Design review of a minibinder against a Nitrospira Hpt domain-containing protein

The surface covered by the binder was a mostly helical patch on an Hpt domain-containing protein from Nitrospira sp., where aromatic and aliphatic side chains lay among polar and charged ones. The binder was a 77-residue miniprotein with three helices. Every structure and outcome here came from computational prediction, and no binding was measured.

Target sequence, possibly one domain of the full protein: MSDMAPVTSSCGAGPIVVLVDSAFEPLIPKFMANRNKELATMTEALATSDFATIRQLAHGMKGVSGSYGFHAMTTIAGRMEEAAKVANGTSIRQDLLELASYLTRVEITYE

Starting binder sequence: MLSEEKAARLLKKLKNIVKQVMEAEYIDVEYLAEALEEFKKVFRRLKEQAINTESKEFKELKKVIEYYEKRLEARIQ

Predicted starting complex, target first:
Amino acid sequence: MSDMAPVTSSCGAGPIVVLVDSAFEPLIPKFMANRNKELATMTEALATSDFATIRQLAHGMKGVSGSYGFHAMTTIAGRMEEAAKVANGTSIRQDLLELASYLTRVEITYE
Amino acid sequence: MLSEEKAARLLKKLKNIVKQVMEAEYIDVEYLAEALEEFKKVFRRLKEQAINTESKEFKELKKVIEYYEKRLEARIQ
């Protein structure tokens, strides 16, 4: 049996690097804490089919993450906002899982 | 020392951050107050490092921070 080239892309758990200007370092801990709180709140909202709350939080996350330069987060949040507009719970669940993974994998390099 | 170009870029970015965070409806007052204090800290650091602290960008951000500070203070009372 030959395992010459295992595919690892679908199970990539490596760090996601984000470059941030060192002048903004004091802002990062609170920024990240708020994202984790929003993740928890949206997860609870999905359990009760509260798509309005999910849409509102995803919209805000999109704006704030974009301004900080966390563009992958902006993409996830934008997809989730659109899914919430049409009450697509299945899509939102997958987006929340992706967001949770992103938040644990992101590593900040200060430049 | 920060060049005028780099200082302007960082100030524009900070201004956008301040506006996006302070206009977010879902963030409670406690988080906004803490964030505002951190924004003021970063603003002070940029002033200490900049060659020209009288630029349009410095003046504009000072006004933006003062606006949100007053607005937030009114909500706490």
């Amino acid at each position: 049996m030959s395992d010459m080239a295992p595919v690892t892309s679908s199970c990539g758990a490596g760090p996601i690097v984000v470059l941030v200007d060192s002048a903004f370092e004091p802002l990062i801990p609170k920024f990240m804490a708020n994202r984790n709180k929003e993740l928890a709140t949206m997860t609870e909202a999905l359990a009760t089919s509260d798509f309005a709350t999910i849409r509102q939080l995803a919209h805000g996350m999109k704006g704030v993450s974009g301004s900080y330069g966390f563009h992958a987060m902006t993409t996830i949040a934008g997809r989730m906002e659109e899914a919430a507009k049409v009450a697509n719970g299945t899509s939102i669940r997958q987006d929340l899982l992706e967001l949770a993974s992103y938040l644990t994998r992101v590593e900040i390099t200060y430049e | 020392m920060l060049s005028e170009e780099k200082a302007a870029r960082l100030l524009k970015k900070l201004k956008n951050i301040v506006k996006q965070v302070m206009e977010a409806e879902y963030i409670d007052v406690e988080y906004l107050a803490e964030a505002l204090e951190e924004f003021k800290k970063v603003f002070r650091r940029l002033k200490e490092q900049a060659i020209n602290t009288e630029s349009k960008e410095f003046k504009e951000l000072k006004k933006v921070i003062e606006y949100y500070e007053k607005r937030l203070e009114a909500r706490i009372q």

In the starting model, binder helix 1 laid L10, K13 and L14 against the target's F24, I17 against its S67 and Y68, Q20 against G63, V64 and S67, and V21 against V64. In the following loop, binder E25 and Y26 reached the target's Q56, E38 and L57. On helix 2, binder Y31 and E34 met the target's K30, F39 lay on its L27, and V42 on F24, P26 and L27. Each mutant was built on and compared with the reference, the best design up to that point, which at first was this starting design. Mutations always refer to binder residues.

Mutant 1. L14->F + N16->T + V42->W was predicted to bind far worse. On helix 1, F14 reached the target's L27 as well as F24, and T16 grazed target S67 as asparagine had. On helix 2, W42 hydrogen-bonded to the target's A23 backbone and kept F24 but left P26 and L27. Binder I17 gained target F24, while binder Q20 and V21 lost target S67 and V64, respectively. Two larger rings around F24 may have displaced helix 1, though neither was tested alone.

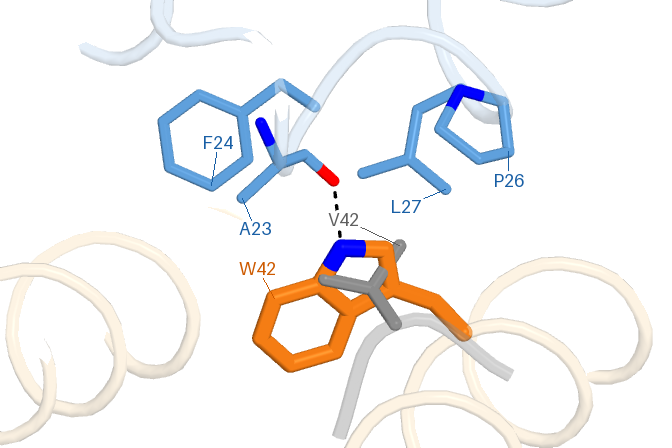
V42->W beside target A23, F24, P26 and L27, with the old side chain in gray, the new one in orange and target residues in blue. The close-ups each come from a single predicted structure, whose polar contacts are dashed; a bond that most other predictions lack is treated as absent in the text.

Mutant 2. L10->I + I17->L + Q20->N, all on helix 1, was expected to hurt binding badly. I10 traded the target's D21 and F24 for A23, and L17 stayed on target S67 and Y68. N20 hydrogen-bonded to target S67 but no longer lay against G63 and V64. Binder K13 gained a salt bridge to target D21, while binder V42 lost target F24. The new polar bonds may not have made up for thinner cover of F24.

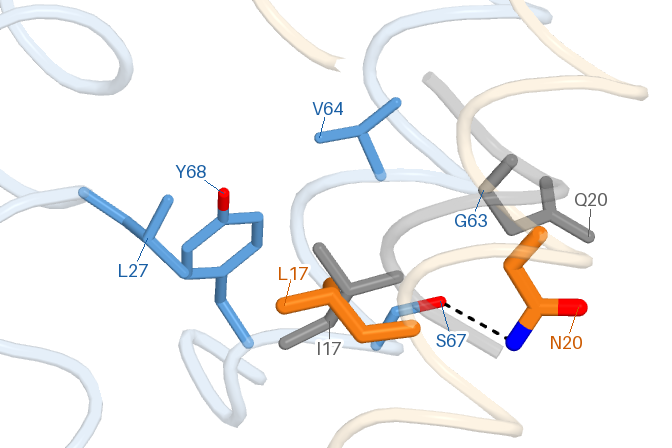
I17->L and Q20->N with target L27, G63, V64, S67 and Y68.

Mutant 3. With K13->R + I17->Y + Y31->L, predicted binding was much worse. The model could not place this binder reliably, so its contacts were unknown. The mutations enlarged the helix 1 side chains facing the target's F24, S67 and Y68, and removed the helix 2 ring that had lain along its K30, N34 and K37. Either crowding or lost packing was plausible.

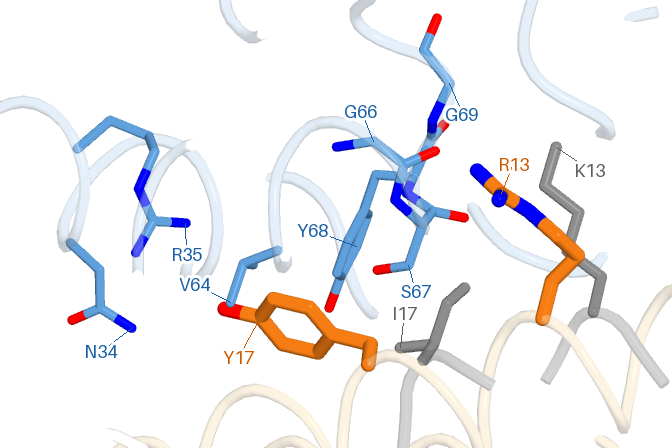
I17->Y and K13->R, with the mutant laid onto the earlier design's pose, near target V64, G66, S67 and Y68.

Mutant 4. Q20->N alone was predicted to bind better and became the reference. Asparagine lay against the same target residues as glutamine, G63, V64 and S67, so the contacts did not explain the gain. Glycine leaves the target's backbone exposed, and an amide one carbon shorter may have fitted that shallow spot more neatly. The result suggested that mutant 2 had suffered from its other mutations or from the combination.

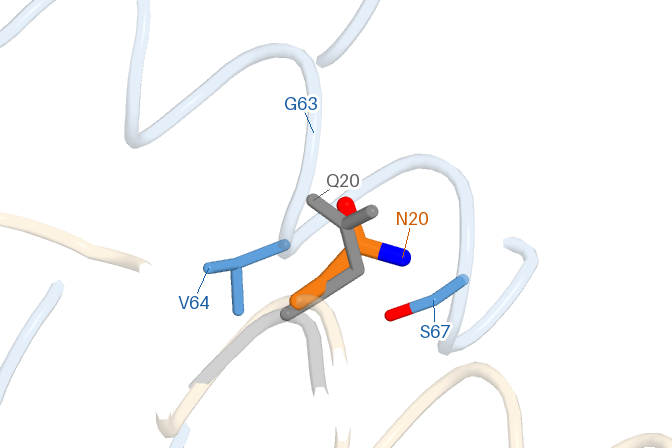
Q20->N against target G63, V64 and S67.

Mutant 5. K19->E + E38->D + K62->E left predicted binding about the same, and the reference stayed. Positions 19 on helix 1 and 62 on helix 3 had no lasting target contact with either charge. On helix 2, D38 brushed the target's P26 and L27 as glutamate had, and also came near its K30. The charge reversals were probably tolerated because they lay outside the interface.

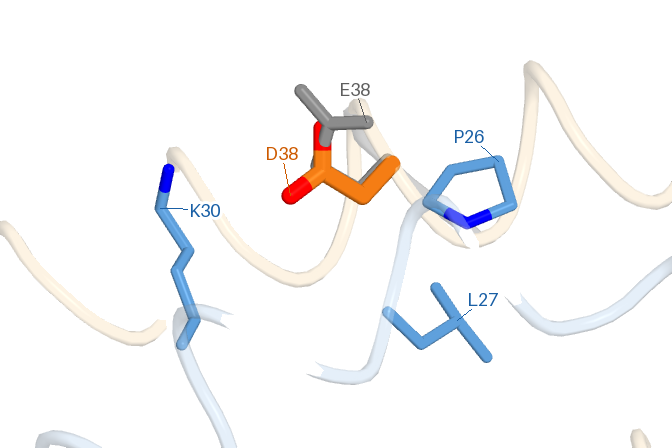
E38->D near target P26, L27 and K30.

Mutant 6. A35->V was expected neither to help nor to hurt, and was not kept. Alanine at this helix 2 position had stood clear of the target, and valine only just reached the target's K30, apparently burying too little surface to matter.

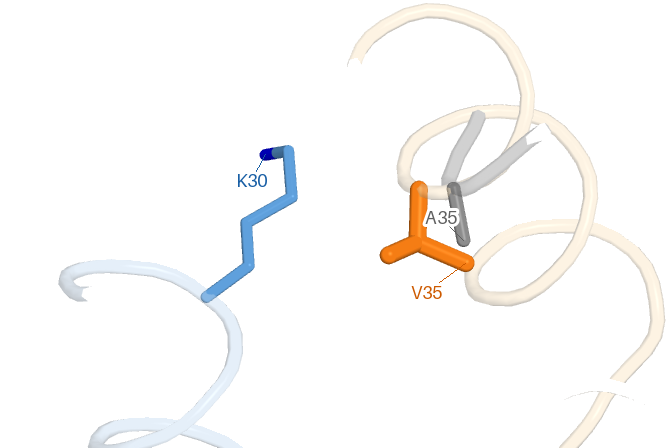
A35->V next to target K30.

Mutant 7. N16->H + E38->R + R45->Q was predicted to bind much worse. H16 turned a glancing contact with target S67 into packing and a hydrogen bond, R38 bonded to the backbone of target P26, and Q45 skimmed P26 as arginine had. Binder N20, however, lost target V64. Hydrogen bonds at an exposed edge compete with water and may have added little, while R38 put positive charge near the target's K30. No single cause was isolated.

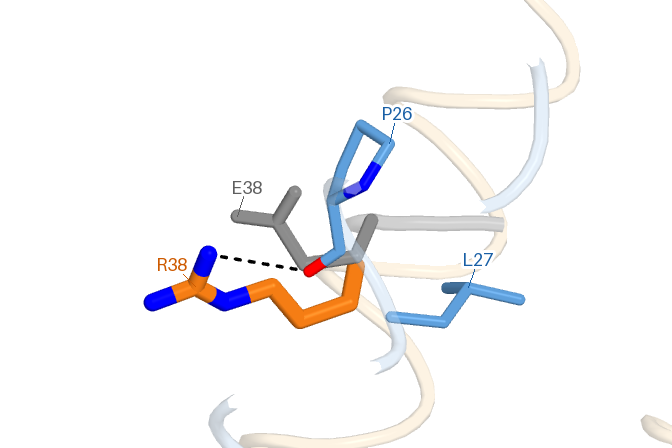
E38->R with target P26 and L27.

Mutant 8. F39->V on its own was expected to hurt severely. The phenylalanine on helix 2 had rested against the target's L27, which the shorter valine scarcely reached. This pointed to a need for a large hydrophobic side chain here. Valine also suits helices poorly and may have weakened the binder's own packing.

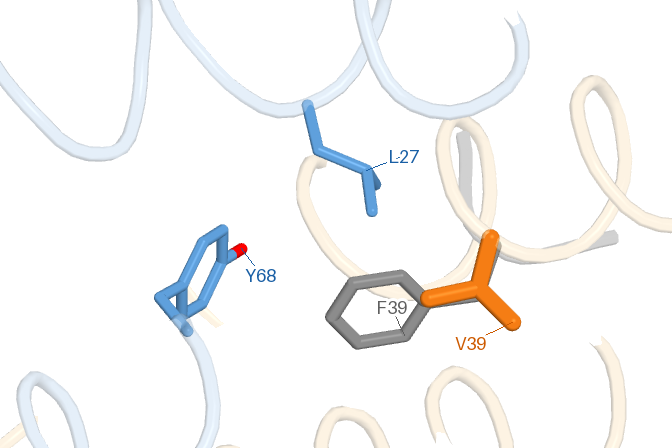
F39->V with target L27 and Y68.

Mutant 9. Predicted binding was also far worse for I17->V + Y31->Q + F39->Y. V17 still met target S67 and Y68, and Y39 still met target L27, but Q31 gave up the tyrosine's contacts with target K30 and N34. Binder N20 gained a hydrogen bond to target S67, while binder L10 and V21 came off target F24 and V64, respectively. The lost ring, the smaller residue at 17 and a hydroxyl in a nonpolar spot could each have contributed.

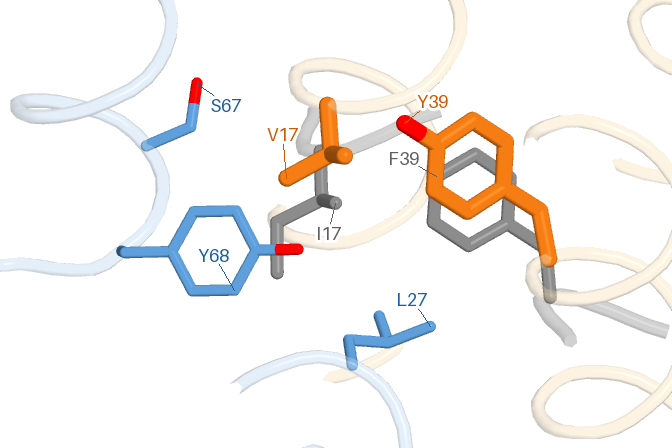
I17->V and F39->Y facing target L27, S67 and Y68.

Mutant 10. N16->Y + D28->I + F39->L was predicted to bind far worse than the reference. Y16 only grazed target S67, as before, and I28 in the loop lost the aspartate's faint contact with target K37. L39 remained against target L27. These small differences did not account for so large a drop, although it fitted a preference for phenylalanine at 39.

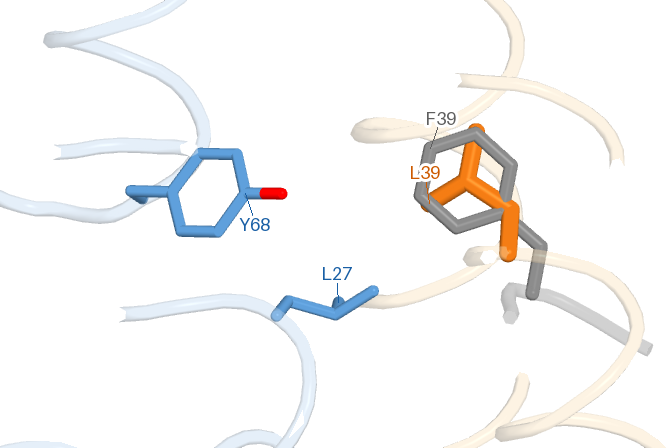
F39->L beside target L27 and Y68.

Mutant 11. K13->R + N20->Q + E25->S was expected to hurt binding. R13 kept the target's F24 but lost Y68, which lysine had touched in the reference. Q20 kept target G63 and V64 without S67, and S25 lost a marginal contact with target Q56. A salt bridge from binder K6 to target D21 also disappeared. Undoing the favorable mutation of mutant 4 probably explained at least part of the decline.

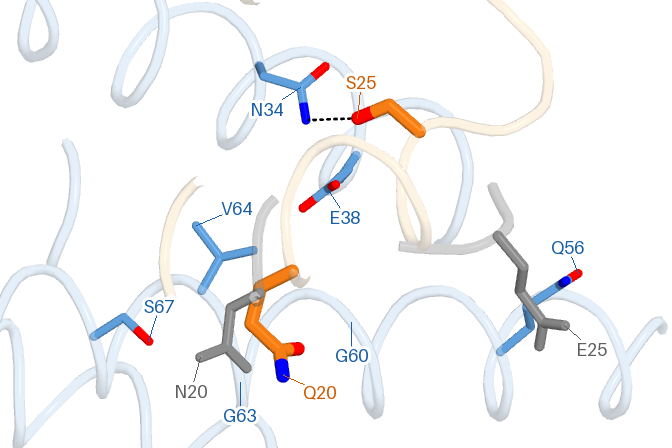
N20->Q and E25->S with target Q56, G60, G63, V64 and S67.

Mutant 12. E25->T was predicted to bind about as well as the reference and was not adopted. Threonine made a hydrogen bond to the target's Q56, which glutamate had only brushed. On this loop, the bond may simply have replaced one to water.

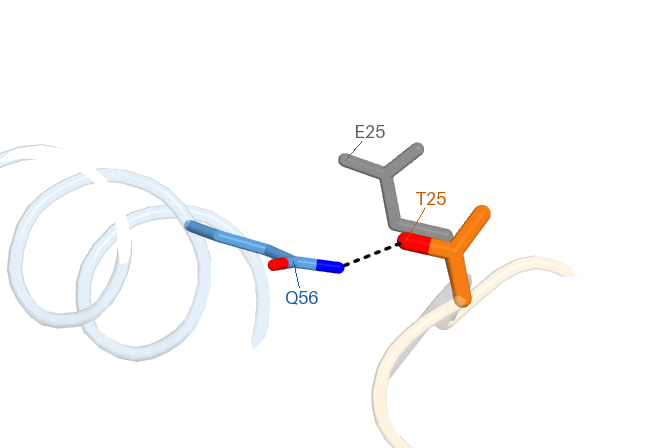
E25->T next to target Q56.

Mutant 13. For L14->F + I17->V + V42->I, the prediction was much worse binding. No dependable arrangement of the complex emerged. In the reference, binder L14 and V42 had both met target F24, and binder I17 had met target S67 and Y68. The mutations kept these positions hydrophobic but changed their shapes, which suggested that hydrophobicity alone was not enough.

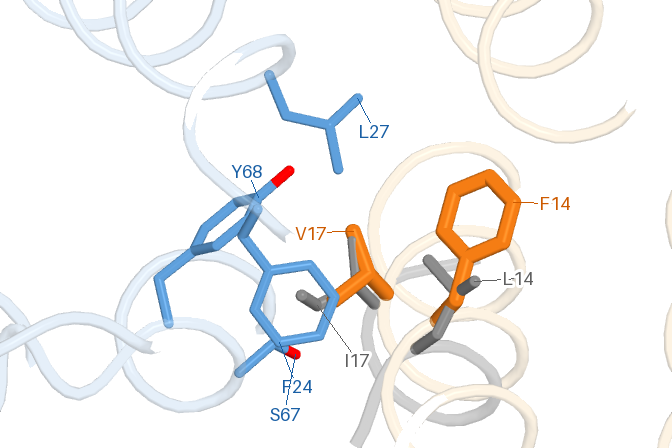
I17->V and L14->F with target F24, L27, S67 and Y68.

Mutant 14. E38->I was predicted to bind worse. Isoleucine sat firmly against the target's P26 and L27, where glutamate had barely reached, so more nonpolar contact brought no benefit. An acid may have been preferable near the target's K30, which would fit both the tolerated aspartate in mutant 5 and the poor showing of arginine in mutant 7.

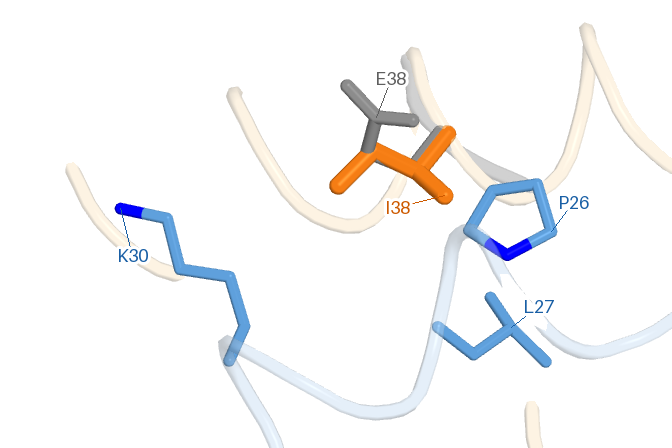
E38->I alongside target P26, L27 and K30.

Mutant 15. K13->Q + I27->N + V29->P was expected to help, and all three mutations were carried into the new reference. Q13 stayed on the target's F24 and exchanged lysine's contact with Y68 for a hydrogen bond to the S67 backbone. N27 in the loop dropped a slight contact with target N34, and position 29 remained off the target. A neutral amide can pack and hydrogen-bond without burying a charge, while proline near the start of helix 2 may have steadied the fold. The credit could not be divided among them.

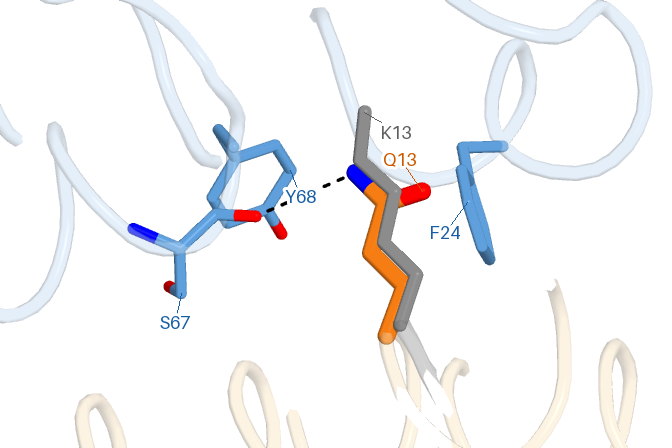
K13->Q with target F24, S67 and Y68.

Mutant 16. T53->P made no real difference to predicted binding and was left out. Neither residue made a lasting target contact from this loop, so any stiffening by proline apparently did not reach the interface.

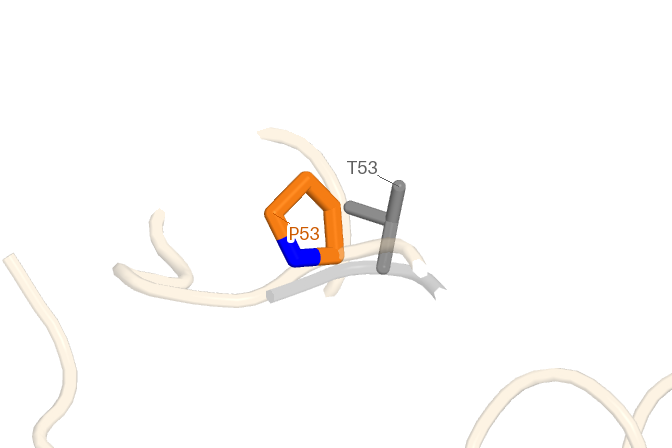
T53->P, with no target residue close enough to be drawn.

Mutant 17. With R75->M, binding was expected to stay about level, and the reference was retained. This helix 3 position was clear of the target before and after, which probably explained why removing its charge mattered so little.

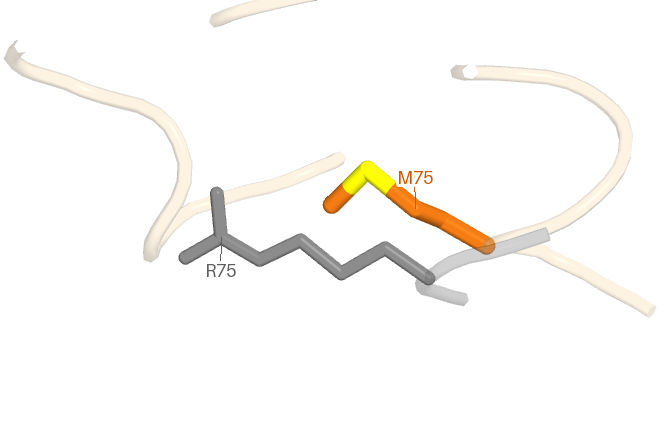
R75->M, too far from the target for any of its residues to appear.

Mutant 18. V42->I was predicted to bind much like the reference and was not carried forward. Isoleucine met the target's F24 and L27 just as valine had. Binder I17 gained target L27, while binder Y26 lost target Q56 and L57 and binder Y31 lost target N34. The site seemed to have room for an extra carbon, making this mutation an unlikely sole cause of the drop in mutant 13.

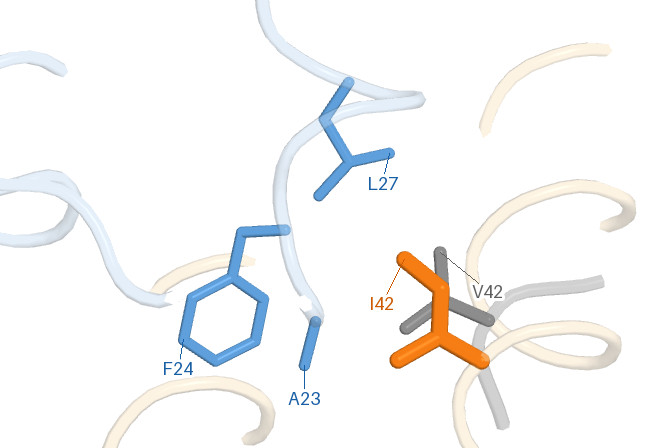
V42->I against target A23, F24 and L27.

Mutant 19. Q13->D was expected to hurt greatly. Aspartate still touched the target's F24 but lost the hydrogen bond to the S67 backbone. It is shorter than glutamine and cannot donate to a backbone carbonyl. Since the earlier lysine had also lacked that bond, a negative charge against the F24 ring and near the target's D21 may have added to the penalty.

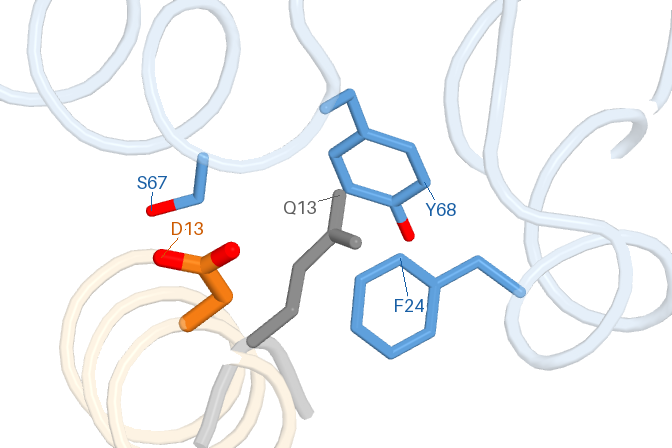
Q13->D with target F24, S67 and Y68.

The best design overall was mutant 15, which differed from the start by K13->Q + Q20->N + I27->N + V29->P. It was predicted to bind far better than the starting design, and its interface was modelled with confidence.

Final binder sequence: MLSEEKAARLLKQLKNIVKNVMEAEYNDPEYLAEALEEFKKVFRRLKEQAINTESKEFKELKKVIEYYEKRLEARIQ

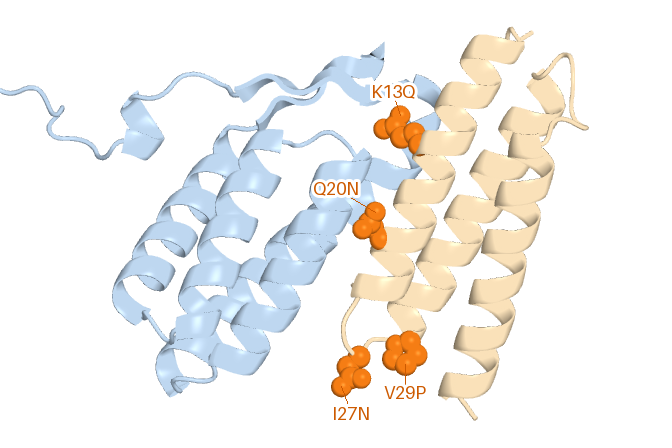
The whole final complex, with the target in pale blue, the binder in pale orange and side chains that differ from the start as orange spheres.

The predictions favored a binder that closely covered the target's F24 and L27. Binder L10, L14 and I17 supplied aliphatic side chains around F24, with I17 also reaching target S67 and Y68. Every mutant altering them was predicted to bind far worse, though none changed one alone. Binder position 39 did best with phenylalanine against target L27, and position 42 accepted valine or isoleucine.

Beside this hydrophobic center, the predictions favored neutral amides on the binder: asparagine at 20 over the target's G63 and V64, and glutamine at 13 between its F24 and S67 backbone. Binder V21 on target V64, Y26 on target Q56 and L57, and the salt bridge from binder E34 to target K30 were never varied. Binder Y31, on target K30 and N34, was replaced only in combinations, both unfavorable. An acid appeared to suit binder position 38.

The clearest things to avoid, by prediction, were valine at binder position 39, aspartate at 13 and isoleucine at 38, with larger rings at 14, 17 and 42 also suspect. Extra hydrogen bonds or nonpolar contacts at the edge did not in themselves improve predicted binding.